# Reading an antibody interface with a four-helix bundle

The target is a bacterial four-helix bundle protein. Its site brings together the N-terminus, a middle stretch of helix and loop, and the C-terminal tail. The binder is an antibody Fv with heavy (HC) and light (LC) chains. All structures and binding outcomes here are computed, not measured.

Target sequence: MIKTFRDLEVYKESYELMIIVHKEVKKLPVYERNDLASQMRRASKSCPSNIAEGWAKRRFEKEFKRHLDAAIGSANEMEVHIETARDLNYWNKNLCEDLLKRYSYLGGKLNNLRNNWKTF

Starting design: VH: EVQLVQSGAEVKKPGSSVKVSCKASGGSINDYAISWVRQAPGQGLEWMGGIIHYFDITNYAQKFQGRVTITADESTSTAYMELSSLRSEDTAVYYCARQKWTVDKSPNLKVSWGQGTLVTVSS VL: NFMLTQPHSVSESPGKTVTISCTRSSGSIGDNDVYWYQQRPGSAPTTVIYRDTKRASGVPDRFSGSIDSSSNSASLTISGLKTEDEADYYCQSRDGDSGFMVFGGGTKLTVL

A model of the two together, with the target as the first chain:
Amino acid sequence: MIKTFRDLEVYKESYELMIIVHKEVKKLPVYERNDLASQMRRASKSCPSNIAEGWAKRRFEKEFKRHLDAAIGSANEMEVHIETARDLNYWNKNLCEDLLKRYSYLGGKLNNLRNNWKTF
Amino acid sequence: EVQLVQSGAEVKKPGSSVKVSCKASGGSINDYAISWVRQAPGQGLEWMGGIIHYFDITNYAQKFQGRVTITADESTSTAYMELSSLRSEDTAVYYCARQKWTVDKSPNLKVSWGQGTLVTVSS
Amino acid sequence: NFMLTQPHSVSESPGKTVTISCTRSSGSIGDNDVYWYQQRPGSAPTTVIYRDTKRASGVPDRFSGSIDSSSNSASLTISGLKTEDEADYYCQSRDGDSGFMVFGGGTKLTVL
Repeated sequence: MIKTFRDLEVYKESYELMIIVHKEVKKLPVYERNDLASQMRRASKSCPSNIAEGWAKRRFEKEFKRHLDAAIGSANEMEVHIETARDLNYWNKNLCEDLLKRYSYLGGKLNNLRNNWKTF
Repeated sequence: EVQLVQSGAEVKKPGSSVKVSCKASGGSINDYAISWVRQAPGQGLEWMGGIIHYFDITNYAQKFQGRVTITADESTSTAYMELSSLRSEDTAVYYCARQKWTVDKSPNLKVSWGQGTLVTVSS
Repeated sequence: NFMLTQPHSVSESPGKTVTISCTRSSGSIGDNDVYWYQQRPGSAPTTVIYRDTKRASGVPDRFSGSIDSSSNSASLTISGLKTEDEADYYCQSRDGDSGFMVFGGGTKLTVL
């Protein structure tokens, strides 16, 4: 039985990724602190936050799906930011490839959850 | 096919409560969405609410909000519907209906029905 | 919230074809699956059609379901009518926002 949003695998993965991103953005150049780094922090928090908020509304299919769509959008936004960090040589390429793979997988799992969610 | 067996007919006085059970043979209650539907004499089918135990979801139709409580017992694979503050217009046959709910791709969408439970409310 | 409107009754002779309509008052009929249930007197309902057009196991192929987006309706069609088809028929759909079941008012089919 799933009792809390914390039991969701998509929440656990998005939360872990958020923590990794918050640690790794400290490696960005100082002039990115209030630009790319700020956007990465915001988008990486938005993903698990939307999952949690949507879970509270899960008995309303449209509302849960709306929040899952927002979480998917945030995961896609993180892929763009990670590609930016890669292509500007801010982060090492192995870190970027790992994070891109994980965010892409997370987006796929969120999309499956969103598309399969039905109540009565 | 899974059989849904409901508790027997009841005669109740106005103002009292009734609790109807619905037991399924086979499977875990975590695999199903369970709805309660009633039918007054000579009338159509009316959805009262339902439960998806696995996700801790309970929904009630607005008409019954505050009077109906739907619960499940995982150990016995039994769902319950309790209707309080009974009135004569609550005289009806009460059905449980079950639909396989899965977390993966293609749930079995066929609805299976219990035999019905007649609840008569009279003074 | 929406309603599903069915004719109160329909009748037709054995061997003929009847169509029972189910019109959705708001939102698109195509956005959520439509079910059809048969209920004989004194019995629980049984599923005839699920997911708009799929026949439940054991249902003859003379039963068919369809969707018409232009009239925002679903239909149950029964060809080769038999006296055993005499029953009440209910359509049902879902409110995609709440996930609630919504039933049509029911149609009494008489086979004369």

Numbering is sequential along each chain. Binder residues are marked HC or LC; all others belong to the target.

## HC CDR2 and the target's tail

HC Ile52 rests against target Thr119 and Phe120. What does HC Ile52Glu do?

Result: Predicted binding is far weaker. The variant cannot be placed reliably on the target, so its contacts are unknown. A likely cause is the cost of burying a carboxylate where a hydrocarbon side chain meets an aromatic ring.

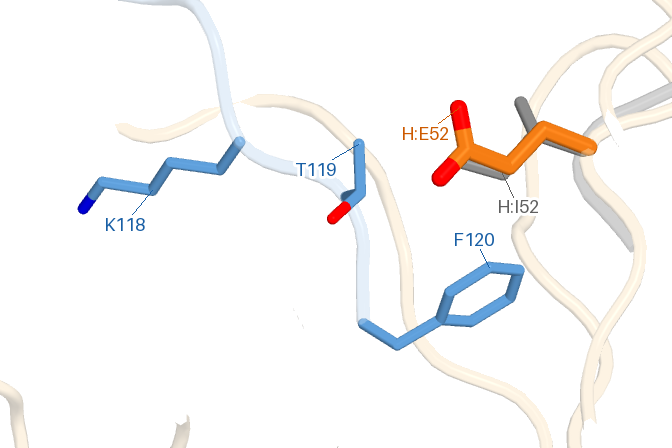
HC Ile52Glu laid onto the earlier pose, with the old side chain gray, the new one orange, and target Lys118, Thr119 and Phe120 blue. Here and below, any dashes link polar atoms that lie close in one sampled model; only those that persist from model to model count as bonds in the text.

How does the nearby substitution HC Gly50Ile fare?

Result: It is strongly disfavored by the calculation. Glycine only grazes target Phe120, and with isoleucine no dependable complex emerges. Hydrophobic groups generally suit phenylalanine, but this one may take up space the ring needs.

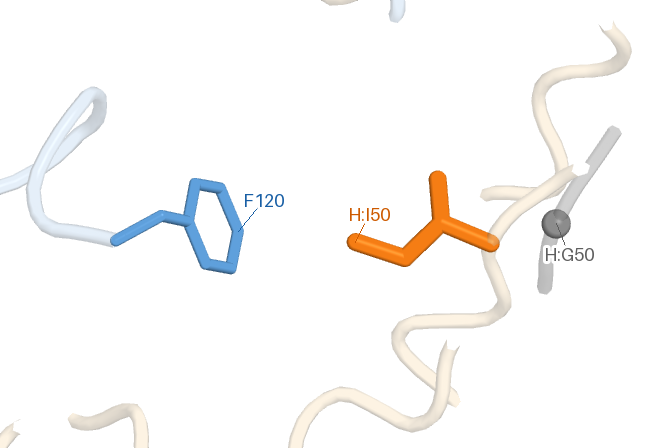
HC Gly50Ile beside target Phe120.

What about a flexible, charged side chain there, HC Gly50Glu?

Result: Predicted affinity decreases, though less severely, and the binding arrangement is again uncertain. Two chemically different replacements both lose to glycine, which suggests a shortage of room. The starting design remains the best design so far.

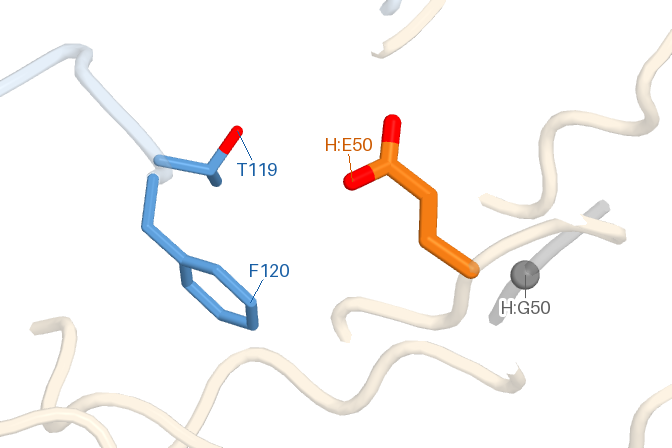
HC Gly50Glu with target Thr119 and Phe120.

## HC CDR2 and the CDR3 loops

What happens when two loops change together, in HC Phe55Tyr + HC Ser106Pro?

Result: Predicted binding is improved, and both substitutions carry forward. Like phenylalanine, HC Tyr55 nestles against target Ile2, Trp55 and Trp117 while its backbone hydrogen-bonds to Arg58. HC Ser106 has no lasting target contact, whereas proline brushes Asn116. Proline might stiffen its loop, but the contacts change little and this step cannot separate the two effects.

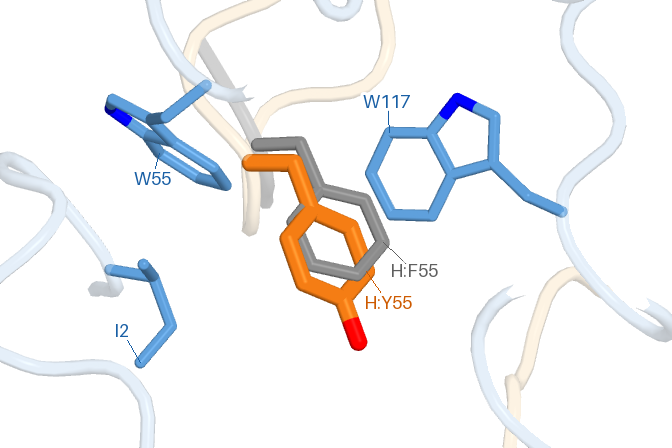
HC Phe55Tyr among target Ile2, Trp55 and Trp117.

What should we expect from HC Trp101Phe + LC Ser98Leu?

Result: The pair is predicted to be very harmful and is dropped. Beforehand, HC Trp101 lies against target Trp117 and Lys118 and hydrogen-bonds to the Lys118 backbone, while LC Ser98 skims Arg59 and Phe60. The variant has no trustworthy placement, and from this step alone either substitution could be responsible.

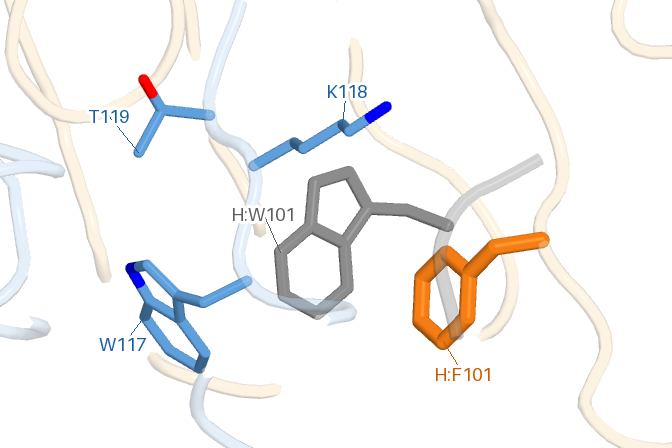
HC Trp101Phe laid onto the earlier pose, with target Trp117, Lys118 and Thr119.

What follows from removing a charge with LC Asp97Gln?

Result: Predicted binding is essentially unchanged, so aspartate stays. Its salt bridge to target Lys62 gives way to glancing contacts with Phe60, Glu61 and Lys62. The bridge may be worth little overall, as is common when water competes for both charges.

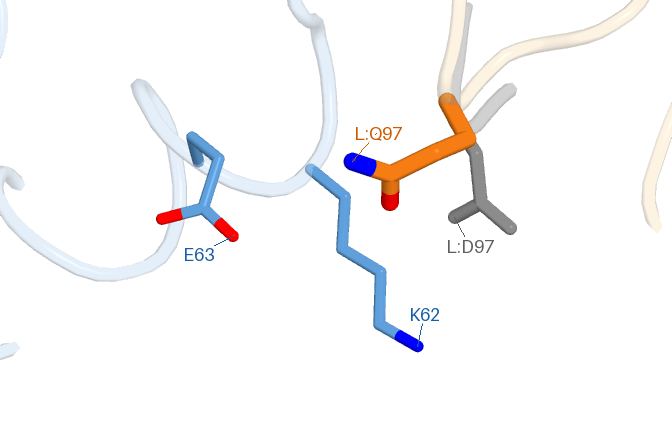
LC Asp97Gln near target Lys62 and Glu63.

How does exchanging a large ring for an amide, HC Trp101Gln, affect the design?

Result: The substitution is predicted to be harmless, but offers no gain and is not kept. Glutamine holds none of tryptophan's contacts with target Trp117 and Lys118, and HC Val103 loses its packing against Leu113. Elsewhere, HC Asn59 gains a hydrogen bond to target Arg59, and LC Asp97 a backbone bond with Lys62. These may offset the losses.

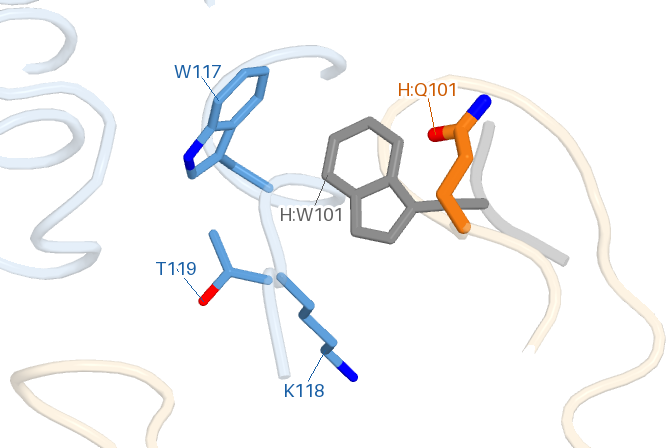
HC Trp101Gln with target Trp117, Lys118 and Thr119.

## LC CDR1 and CDR3

Where does LC Asp33Tyr + LC Gly99Ala take us?

Result: Predicted binding is reduced, and the pair is set aside. LC Asp33 forms a salt bridge with target Lys118, whereas tyrosine finds no steady partner. The LC Gly99 backbone hydrogen-bonds to Thr119 and Phe120, whereas alanine only brushes these and Arg59. Either loss could matter, and a new bond from LC Arg94 to the Thr119 backbone apparently cannot compensate.

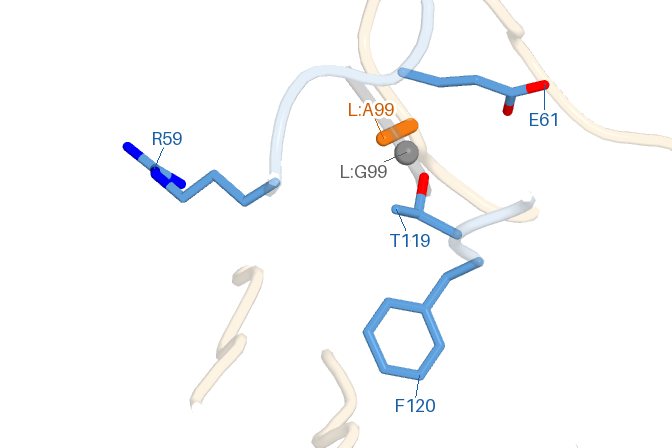
LC Gly99Ala with target Arg59, Glu61, Thr119 and Phe120.

And LC Gly99Ser on its own?

Result: Predicted affinity holds about level, and glycine stays. Serine gives up glycine's backbone bonds, but packs against target Thr119 and hydrogen-bonds to it and to the backbones of Arg59 and Glu61. Its hydroxyl, which alanine lacks, may repay what is lost.

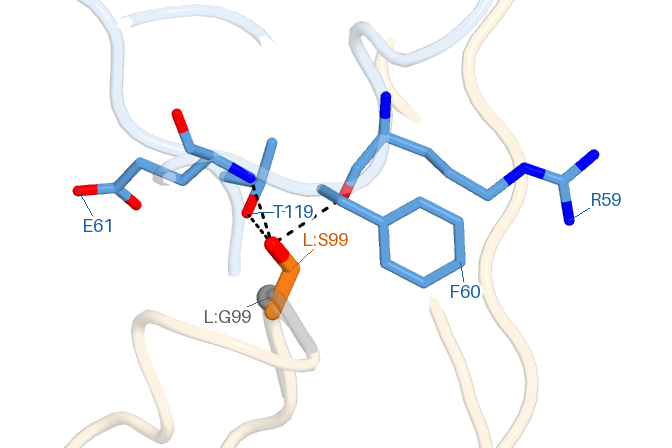
LC Gly99Ser with target Arg59, Phe60, Glu61 and Thr119.

## Around target Trp117 and Lys118

What does HC Trp101Phe do by itself?

Result: Predicted affinity increases, making this the best design so far. Phenylalanine loses the hydrogen bond to target Lys118, yet still packs against Trp117 and Lys118 and adds Thr119. The HC Lys105 backbone now bonds to Asn116, HC Pro107 packs against that same residue, and LC Asp97 gains a backbone bond with Lys62.

The smaller ring may let the loop settle while preserving packing that glutamine lacks. The earlier paired loss therefore points to LC Ser98Leu, alone or in combination.

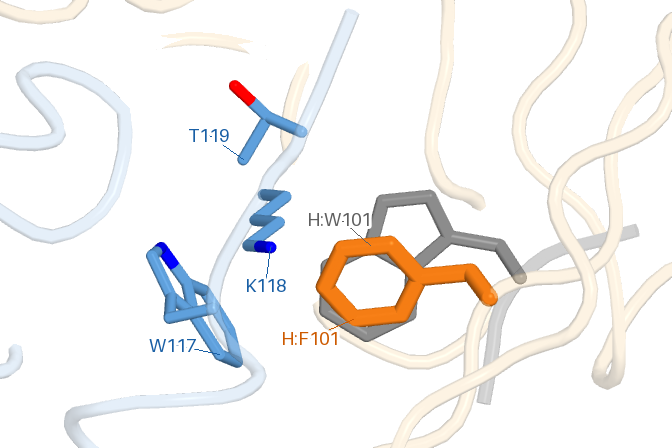
HC Trp101Phe beside target Trp117, Lys118 and Thr119.

With that ring in place, how does HC Tyr55Phe + LC Gly99Ser compare?

Result: Predicted binding is about the same, and neither substitution is adopted. HC Phe55 keeps tyrosine's contacts. LC Ser99 trades glycine's backbone bonds for side-chain bonds to target Arg59, Glu61 and Thr119. LC Asp97 exchanges backbone bonds with Glu61 and Lys62 for a Lys62 salt bridge, and LC Arg94 stops packing against Lys118. The changes appear to balance.

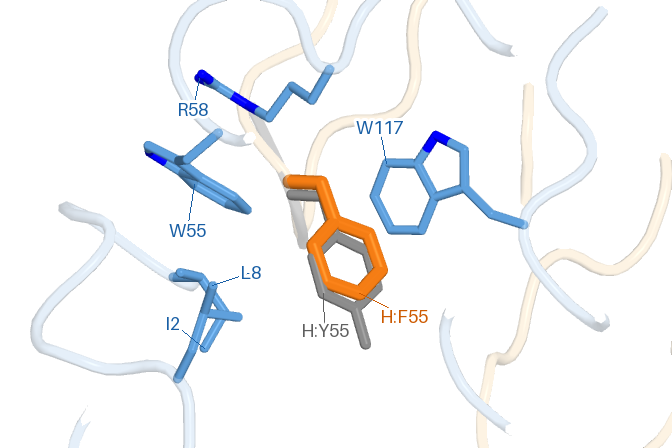
HC Tyr55Phe with target Ile2, Leu8, Trp55, Arg58 and Trp117.

What if a positive charge moves along the loop, through LC Arg94Tyr + LC Gly96Lys?

Result: Predicted affinity decreases sharply, and the pair is discarded. LC Arg94 forms a salt bridge with target Glu61, packs against Lys118 and Phe120, and bonds to the Phe120 backbone. Tyrosine retains only the Phe120 packing. LC Lys96 presses against Glu61, which glycine merely grazes, but brings its charge close to target Lys118.

Although HC Leu109 gains contact with Lys118, HC Ile52 and HC Phe101 lose Thr119, and HC Lys105 loses its bond to Asn116. Lost bonds and repulsion are both plausible causes.

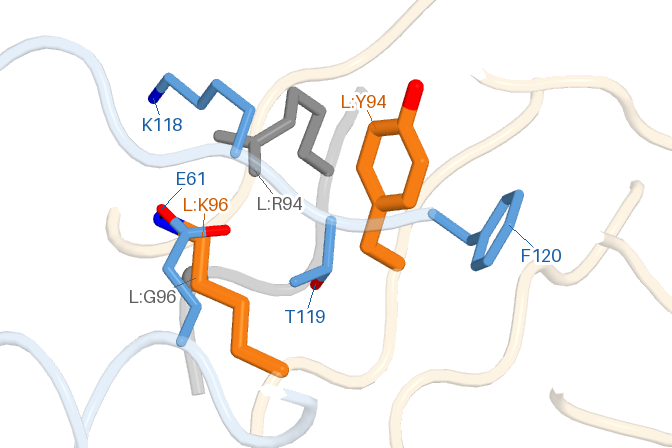
LC Arg94Tyr + LC Gly96Lys with target Glu61, Lys118, Thr119 and Phe120.

## The HC loops along the tail

What comes of introducing a polar ring with HC Gln99His?

Result: Predicted binding is stronger, and histidine joins the best design so far. Glutamine scarcely reaches target Thr119 and Phe120; histidine hydrogen-bonds to the Thr119 backbone and packs against Phe120. Its ring seems suited to a spot offering both polar and aromatic partners. HC Ile57 also gains packing with Phe120 and HC Asn59 with target Arg59, while LC Asp97 forms a salt bridge with Lys62.

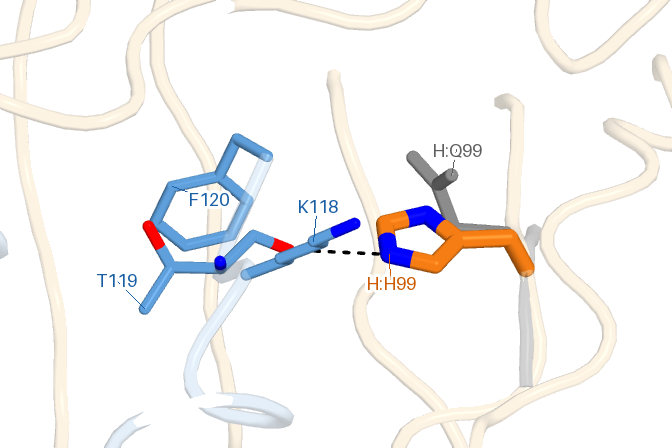
HC Gln99His with target Lys118, Thr119 and Phe120.

What happens on restoring two starting residues, HC Tyr55Phe + HC Pro106Ser?

Result: The reversal is disfavored by the calculation and is not kept. Phenylalanine matches tyrosine's contacts, and serine, like proline, skims target Asn116. However, HC Pro107 loses its Asn116 packing and LC Asp97 its salt bridge. Since HC Tyr55Phe is tolerated in another pairing, proline may matter more, perhaps by shaping the loop, though no step isolates it.

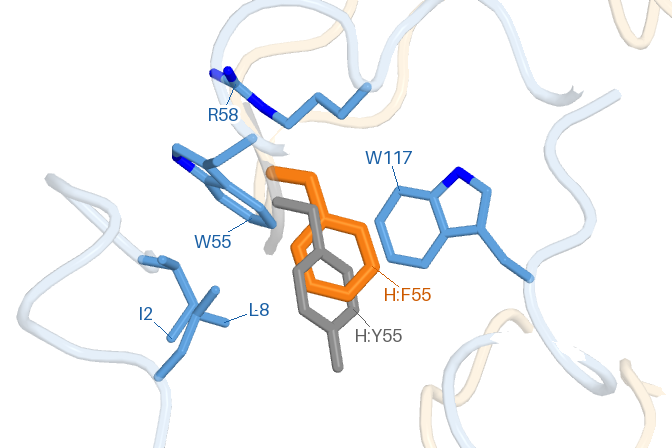
HC Tyr55Phe among target Ile2, Leu8, Trp55, Arg58 and Trp117.

How does the all-hydrophobic exchange HC Ile51Ala + HC Ile52Leu turn out?

Result: It is predicted to be harmful, so both isoleucines stay. HC position 51 has only marginal contact with target Phe120 either way. HC Leu52 keeps Thr119 but loses Phe120, and HC Ile57 loses that ring too. Leucine's different branching may fit less well, or alanine may give the loop less support.

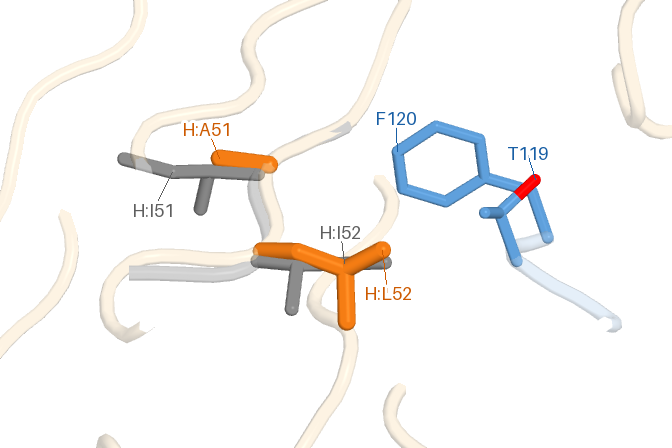
HC Ile51Ala + HC Ile52Leu with target Thr119 and Phe120.

## The whole interface

The best design overall carries HC Phe55Tyr + HC Gln99His + HC Trp101Phe + HC Ser106Pro. Its predicted binding is far stronger than the starting design's, and its interface is modelled with confidence.

Final design: VH: EVQLVQSGAEVKKPGSSVKVSCKASGGSINDYAISWVRQAPGQGLEWMGGIIHYYDITNYAQKFQGRVTITADESTSTAYMELSSLRSEDTAVYYCARHKFTVDKPPNLKVSWGQGTLVTVSS VL: NFMLTQPHSVSESPGKTVTISCTRSSGSIGDNDVYWYQQRPGSAPTTVIYRDTKRASGVPDRFSGSIDSSSNSASLTISGLKTEDEADYYCQSRDGDSGFMVFGGGTKLTVL

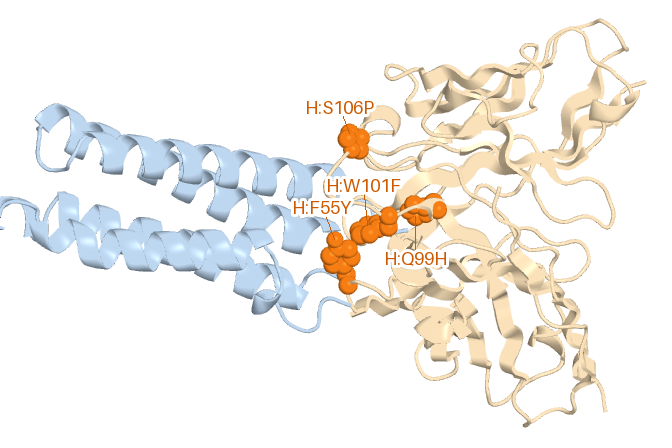
The final complex, with the target pale blue, the binder pale orange, and side chains that differ from the start as orange spheres.

So what does this target want? The predictions favor a closely fitted pocket for target Phe120, lined by HC Ala33, HC Trp47, HC Ile52, HC Ile57 and LC Met101. HC Gly50 appears to leave room, while HC His99 and LC Arg94 combine packing with hydrogen bonds to the tail's backbone.

Around target Trp117, they favor aromatic rings at HC 55 and HC 101, with phenylalanine preferred at the latter and HC Tyr55 accompanied by HC Pro106. In the favored design, LC Arg94 and LC Asp33 offer opposite charges to target Glu61 and Lys118. There is some latitude for glutamine at LC 97 and serine at LC 99.

The predictions argue against bulk at HC 50 and a negative charge at HC 52. On the less direct evidence of paired substitutions, they also discourage leucine at LC 98, reshaping HC 51 and HC 52 together, tyrosine at LC 33 with alanine at LC 99, and giving up LC Arg94 while placing a lysine near target Lys118.